An exposed β-strand poses a twofold chemical problem for a binder: its backbone offers hydrogen bonds that demand exact alignment, while its side chains need partners of suitable shape and polarity. The site considered here, on a fibronectin type-III domain-containing protein from Saprolegniaceae, combined valine-rich strands with a neighbouring acidic loop. The binder was a 125-residue nanobody. All structures and binding effects below were computed, and would need confirming by experiment.

The target sequence was: MAVAPPRCVGRTEVSIDMEIDEFSNEVSYVFQYKQPHEKWDDAVAVVAPQPRAILDDLNPTCTYHIRVQATTKATGAVAYSEAVAVDTEVPGCTPSPTCTIL

The starting nanobody was: DVQLVESGGGSVQAGGSLRLSCAASGKPLRSVATGWFRQAPGKEREGVAAGLFRYNLIYYADSVKGRFTVSLDNAENTVYLQMNSLKPEDTALYYCAASHSGYIFSLRPKNYDYWGQGTQVTVSS

This is the structural model for those sequences.
């Protein structure tokens, strides 16, 4: 099973709005997101019962790597999309050690 | 308001097994992020296993994959941690944790709102 990378459809200083193309009700979707140097084991998982989800409570001026885990409901088969890199918007804040400025 | 009570800790020789229990009141553990965390003396609390049982989604730390298994008894509102092939490095105070969220989970302690008091696991060589 091939899973298209998710698409960023909006962002703020502390959130990223993501969309799943070709969403199927026969598949369960989970967004996973992390900062570039973190492991996928440490990623935050967000269940997406609809094609669109907001990833919130993020650090400003930071790059996040985001992918989708897709599970076919009938078979339990799991596939992962390629990751995309998305930056939160830049506020007037000072960059922190946990943030990457692009 | 959620209350969590861990039990099942103890001392065991390396290679042994233990089963931890976490009984909950207040909210069904199936409907929120639920997990097991541990803290060794002088170290930061770290995630061992966590997930959303409603969606049958469970993540394990690399250090415990293949050795530890999480399960839920929904009728008793109790989550278990089956620990096999225990190593001295598994020695720690083990905590059960739950969040408010039914959609978000991770192995990061900061994502969890409710914590038990912990149960000690000691693995001797």
């Amino acid at each position: 099973m091939a899973v298209a990378p998710p698409r960023c459809v909006g962002r703020t200083e502390v959130s990223i709005d993501m969309e799943i193309d070709e969403f199927s009700n026969e598949v369960s979707y989970v967004f996973q997101y992390k900062q570039p140097h973190e492991k996928w084991d440490d990623a935050v998982a967000v269940v997406a019962p609809q094609p669109r989800a907001i990833l919130d409570d993020l650090n400003p001026t930071c790059t996040y790597h985001i992918r989708v885990q897709a599970t076919t409901k009938a078979t339990g088969a799991v596939a992962y999309s390629e990751a995309v890199a998305v930056d939160t918007e830049v506020p007037g804040c000072t960059p922190s050690p946990t943030c990457t400025i692009l | 308001d959620v209350q969590l009570v861990e039990s099942g800790g103890g001392s065991v020789q390396a290679g042994g097994s233990l089963r931890l229990s976490c009984a909950a009141s207040g909210k069904p553990l199936r409907s929120v992020a639920t997990g097991w965390f541990r803290q060794a003396p002088g170290k930061e609390r770290e995630g061992v296993a966590a997930g959303l049982f409603r969606y049958n989604l469970i993540y394990y730390a690399d250090s415990v994959k293949g050795r530890f298994t999480v399960s839920l008894d929904n009728a008793e509102n109790t989550v278990y941690l089956q620990m096999n092939s225990l190593k001295p490095e598994d020695t720690a105070l083990y905590y059960c944790a739950a969040s408010h969220s039914g959609y978000i989970f991770s192995l990061r302690p900061k994502n969890y709102d409710y914590w038990g008091q912990g149960t000690q696991v000691t693995v001797s060589s």

Residues were numbered sequentially along each chain, without an antibody numbering scheme. In the starting complex, Tyr103 and Phe105 of the binder's CDR3 loop paired through their backbones with target Val47 and Ala45. Binder Ile104 rested on target Val46, Ser106 on Val44, and Arg108 reached Glu38. From CDR2, Tyr55, Leu57 and Tyr59 met the target's strands. In the framework, Lys65 formed a salt bridge with target Asp41, which also lay near the like-charged binder Asp62. Each mutant was built on, and compared with, the current lead, initially this design.

According to the structural model, Arg54→Ser/Ile104→Thr left binding essentially unaffected. Position 54 in CDR2 made no steady contact with either side chain. Threonine, β-branched like isoleucine, still lay against target Val46, suggesting that a smaller residue could serve there. Neither mutation was kept.

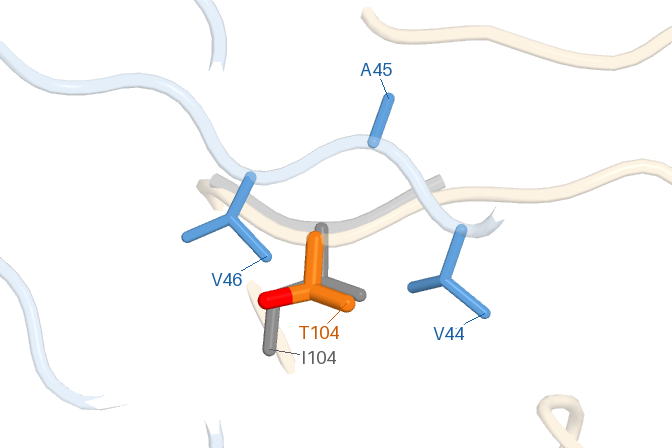
Ile104→Thr beside target Val44, Ala45 and Val46, with the old side chain gray, the new one orange and target residues blue. These views use one predicted model apiece and draw its polar contacts as dashes; some don't hold up in repeat predictions, and the text doesn't count them.

The predicted verdict on Tyr59→Thr/Phe105→Leu was about neutral. Thr59 gave up the tyrosine's hydrogen bonds to target Gln32 and Gln69 and its packing on Ala45, merely grazing Asp41. Leu105 kept only the backbone bond to Ala45, and binder Arg108 lost its bond to the target's Asp42 backbone. The contacts did not explain why these losses cost so little. The lead was unchanged.

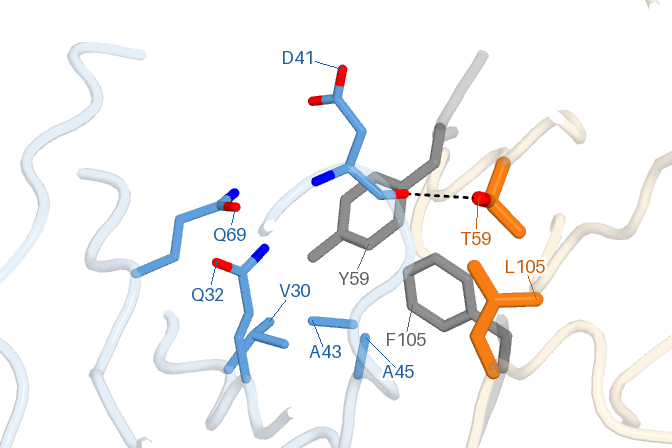
Tyr59→Thr/Phe105→Leu near target Gln32, Asp41, Ala45 and Gln69.

When Leu107→Glu/Asn111→Asp was applied, predicted binding fell sharply, and the binder could not be placed with confidence. The original CDR3 residues had only brushed target Asp41 and Val44, respectively. Added carboxylates near an acidic loop plausibly caused repulsion, although neither was tested alone. The mutant was discarded.

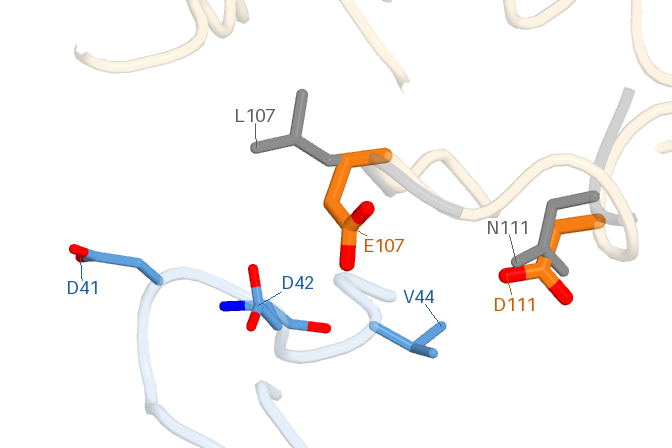
Leu107→Glu/Asn111→Asp near target Asp41, Asp42 and Val44.

With Arg108→Lys, modelled binding rose. Lysine preserved the salt bridge to target Glu38 but dropped arginine's hydrogen bond to the Asp42 backbone and its packing on Val44. The slimmer cation may have fitted more easily, but the contacts alone did not account for the gain. This mutant became the current lead.

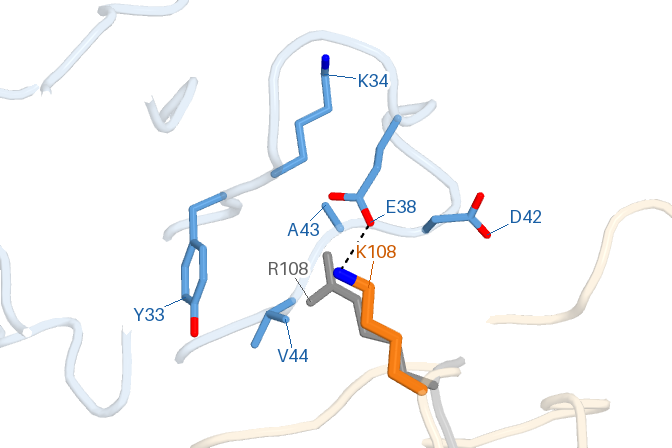
Arg108→Lys near target Glu38, Asp42 and Val44.

On prediction, Leu57→Ile made binding little different. Both isomers lay against target Val30, and binder Tyr59 gained packing on Gln69. Moving the branch point preserved size and hydrophobicity, which seemed sufficient here. Leucine was retained.

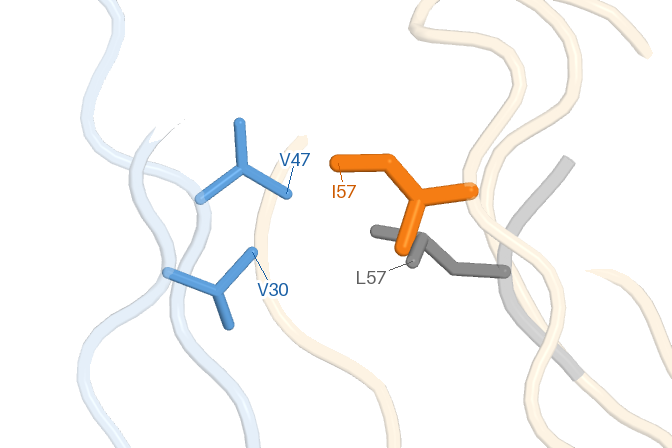
Leu57→Ile beside target Val30 and Val47.

In the model, Tyr55→Ala/Tyr103→Trp greatly decreased binding and left no reliable arrangement of the complex. Both tyrosines had engaged target Val47, Tyr55 through packing and Tyr103 through its backbone. Alanine removed a ring while tryptophan enlarged one, so either lost cover or crowding could have been responsible. Both tyrosines stayed.

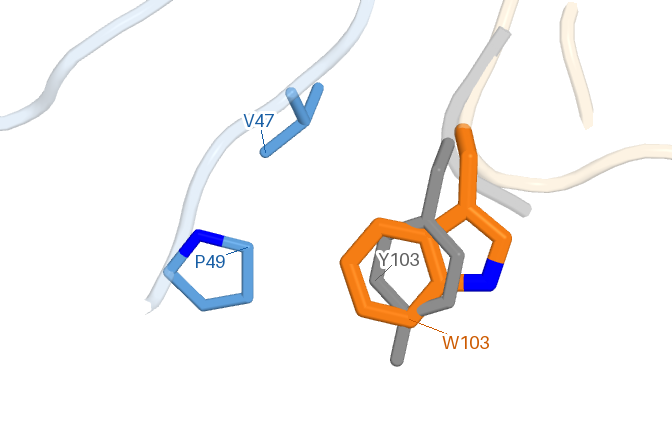
Tyr103→Trp near target Val47 and Pro49.

Leu57→Lys/Leu107→Ile was computed to destabilize binding. Lys57 still touched target Val30 and added a hydrogen bond to Thr71, while Ile107, like leucine, scarcely reached Asp41. However, the salt bridge from binder Lys108 to target Glu38 disappeared. That loss, or placing a charge beside valine, may have outweighed the new bond. The pair was rejected.

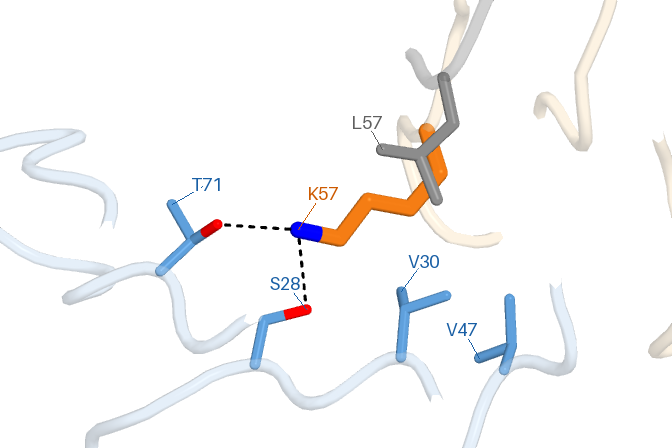
Leu57→Lys near target Val30, Val47 and Thr71.

Once His100→Asp/Ile104→Thr was introduced, predicted binding went up. Position 100 in CDR3 had no steady target contact before or after, and Thr104 maintained the packing on target Val46. Because the threonine had earlier appeared in a neutral pair, Asp100 may have helped indirectly, perhaps through loop conformation, but neither mutation was isolated. Both entered the current lead.

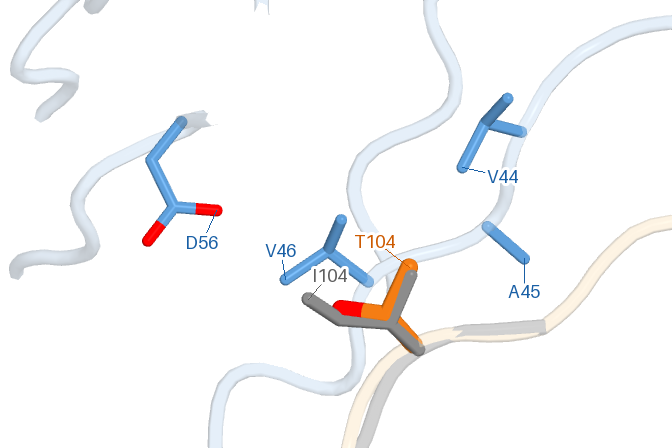
Ile104→Thr with target Val44, Ala45, Val46 and Asp56.

Phe53→Leu was tried, and modelled binding dropped. Neither residue at this CDR2 position made lasting contact with the target, so the interface offered no direct explanation. Phenylalanine remained in the lead.

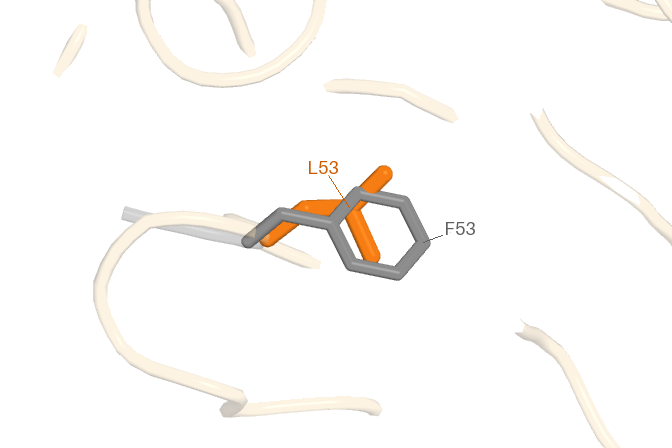
Phe53→Leu, with no target residue close enough to be drawn.

By prediction, Ser106→Val/Lys108→Arg made binding much weaker, with no trustworthy placement of the binder. Ser106 had nestled against target Val44, while Lys108 had paired with Glu38 and by now also leaned on Asp42. Since arginine had been accommodated in the starting complex, crowding by the branched valine was the likelier, though unproven, cause of so large a loss. Neither change was adopted.

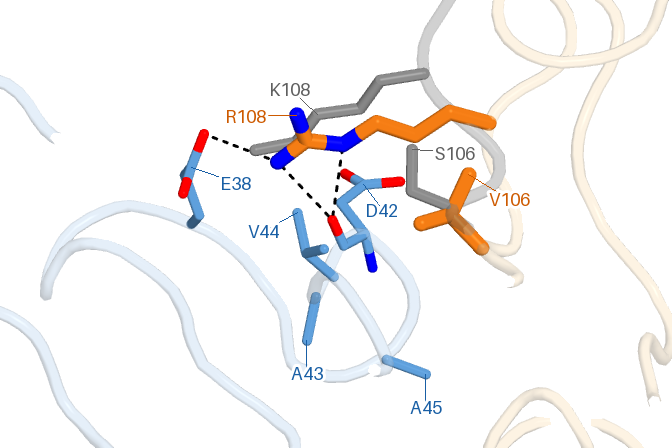
Ser106→Val/Lys108→Arg near target Glu38, Asp42 and Val44.

According to the model, Asn56→Gly had little effect on binding. This CDR2 position had no steady contact in either form, and the accompanying loss of binder Lys108's packing on target Asp42 appeared tolerable. The lead kept asparagine.

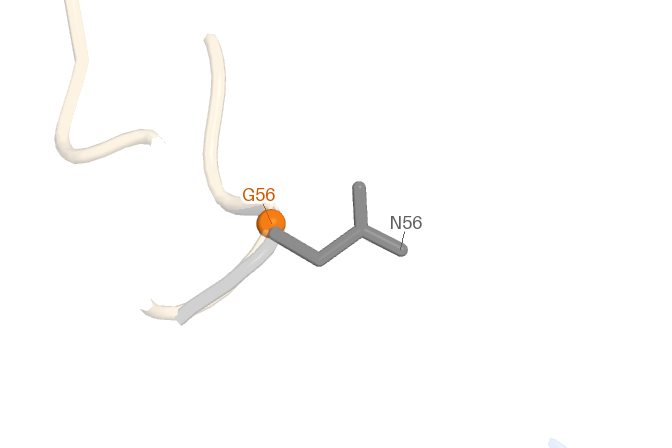
Asn56→Gly, with no target residue near enough to be shown.

The computed verdict on Leu52→Ile/Leu107→Arg was stabilizing. Position 52 in CDR2 only skimmed target Val47 with either isomer. Arg107, however, turned a glancing contact into salt bridges with target Asp41 and Asp42 and a hydrogen bond to the Asp41 backbone. A long, cationic donor suited this acidic loop and probably supplied the gain, though it was not tested alone. The pair became part of the current lead.

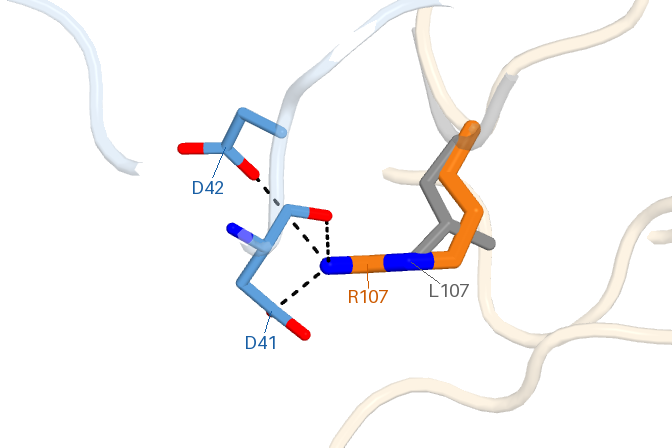
Leu107→Arg beside target Asp41 and Asp42.

When Tyr103→Phe/Arg107→Gly was applied, expected binding went down steeply. Phe103 held the backbone bond to target Val47 but lacked the packing that tyrosine now made on Pro49. Gly107 abandoned the acidic loop, and binder Tyr59 slipped off target Ala45. Losing the charge pairs seemed the larger chemical change, but the missing hydroxyl could also have mattered. The lead stood.

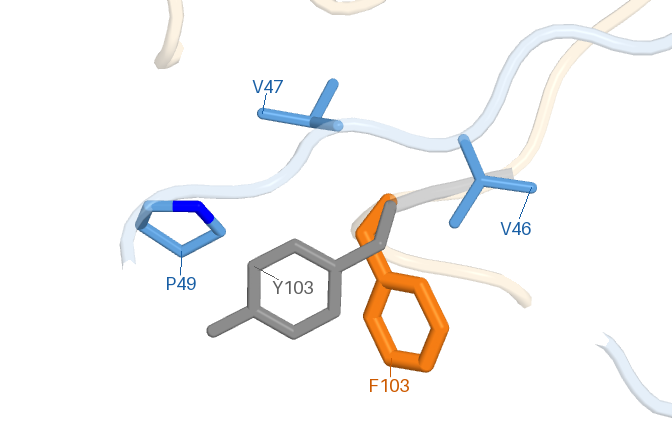
Tyr103→Phe near target Val46, Val47 and Pro49.

With Thr104→Val/Arg107→Tyr, modelled binding dropped heavily. Valine packed on target Val46 as threonine had, whereas Tyr107 hardly met Asp41, and binder Tyr59 again lost target Ala45. Tyrosine offered bulk without charge, strengthening the inference that the acidic loop favored a cation. The mutant was set aside.

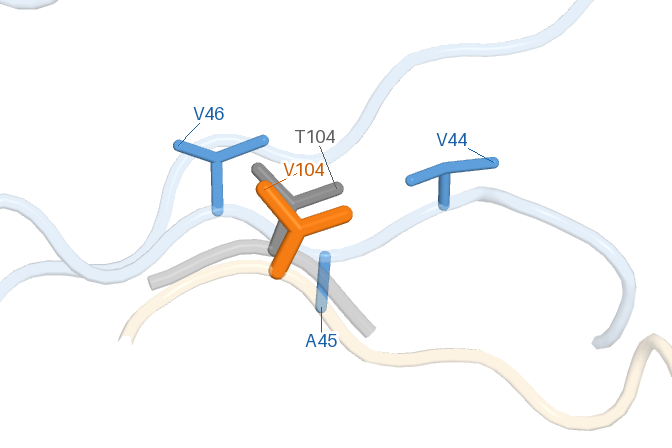
Thr104→Val beside target Val44, Ala45 and Val46.

On this prediction, Phe53→Leu/Leu57→Ile made binding stronger. Leu53 remained out of steady contact, but Ile57 now spanned target Val30 and Val47, and binder Phe105 also gained packing on Val47. Fuller burial of that valine was a plausible benefit. Separately, in earlier leads, the first mutation had been unfavorable and the second neutral, so their effects apparently depended on each other or on intervening changes. Both were carried forward.

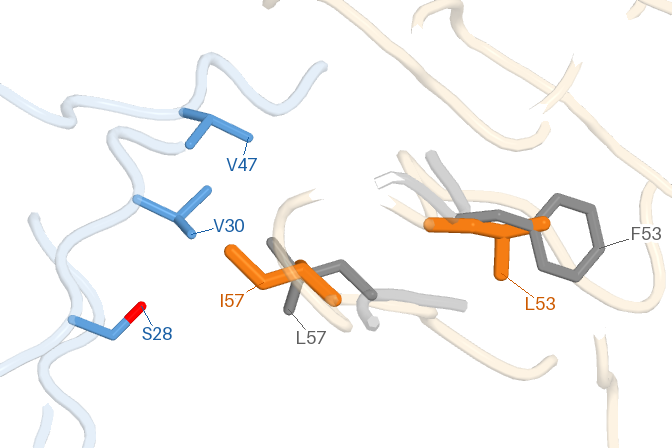
Phe53→Leu/Leu57→Ile with target Ser28, Val30 and Val47.

In the structural model, Phe105→Leu/Ser106→Gly decreased binding severely. Leu105 retained the backbone bond to target Ala45 but lost packing on Ala45 and Val47, and Gly106 nearly left Val44. Binder Tyr59 lost its bond to Gln32 and its packing on Gln69, and Lys108 came off Asp42. Leu105 had been tolerated in an earlier pair, so glycine's flexibility or the ring's newer role at Val47 may have made the difference. The lead was retained.

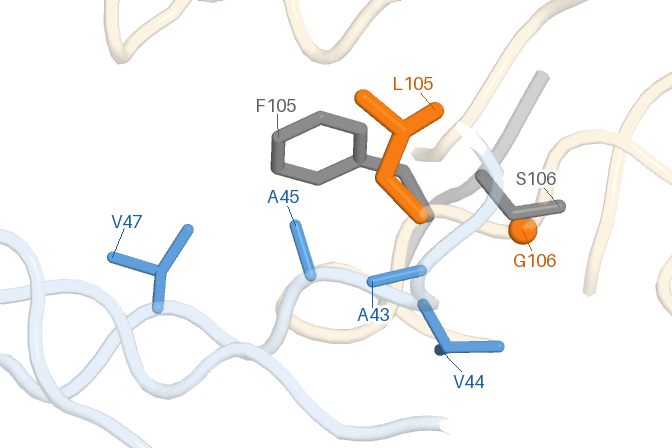
Phe105→Leu/Ser106→Gly along target Val44, Ala45 and Val47.

Tyr55→Asn/Tyr103→Val was predicted to be destabilizing. Asn55 made only slight contact with target Val47, where tyrosine had covered Val47 and Pro49. Val103 preserved the backbone bond but no longer reached Pro49, and binder Phe105 lost Val47. The smaller side chains presumably left this nonpolar patch exposed. Neither was kept.

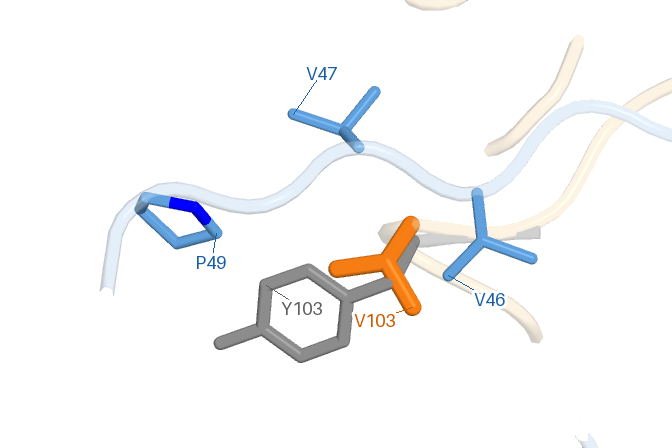
Tyr103→Val near target Val46, Val47 and Pro49.

The best design was therefore Leu52→Ile/Phe53→Leu/Leu57→Ile/His100→Asp/Ile104→Thr/Leu107→Arg/Arg108→Lys, predicted to bind far better than the start, with a confidently modelled interface.

Its sequence was: DVQLVESGGGSVQAGGSLRLSCAASGKPLRSVATGWFRQAPGKEREGVAAGILRYNIIYYADSVKGRFTVSLDNAENTVYLQMNSLKPEDTALYYCAASDSGYTFSRKPKNYDYWGQGTQVTVSS

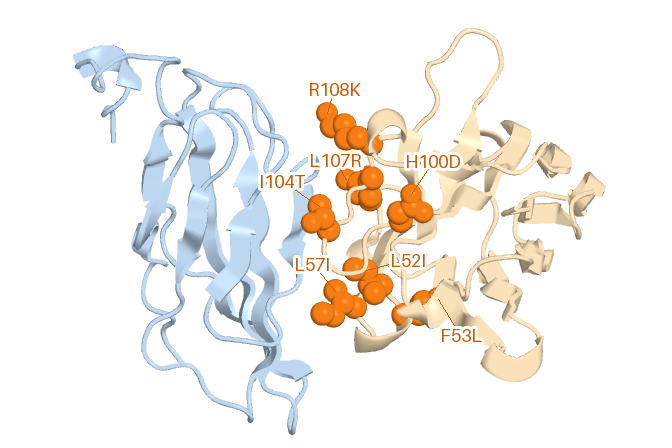
The final complex, with the target pale blue, the binder pale orange and side chains differing from the start as orange spheres.

The predictions favored a binder that paired the backbones of positions 103 and 105 with target Val47 and Ala45, then covered the surrounding nonpolar surface. That meant tyrosines at 55 and 103 around target Val47 and Pro49, phenylalanine at 105 over Ala45 and Val47, and a branched aliphatic residue at 57 against Val30. Position 104 accepted a β-branched residue against target Val46, while small serine suited 106 beside Val44. Binder Tyr59 bonded to the target's Gln32 and Gln69, although an early mutant tolerated its loss.

Toward the acidic loop, the predictions favored arginine at 107 and lysine at 108. Their salt bridges did not persist in the final model, where Arg107 bonded to the target's Asp41 backbone and Lys108 packed on Asp42, so reach and hydrogen bonding may have mattered alongside charge. The changes to avoid, all inferred from paired mutations, were new acids near that loop, removal of Arg107, lysine at 57, valine or glycine at 106, and replacement of the tyrosines flanking target Val47.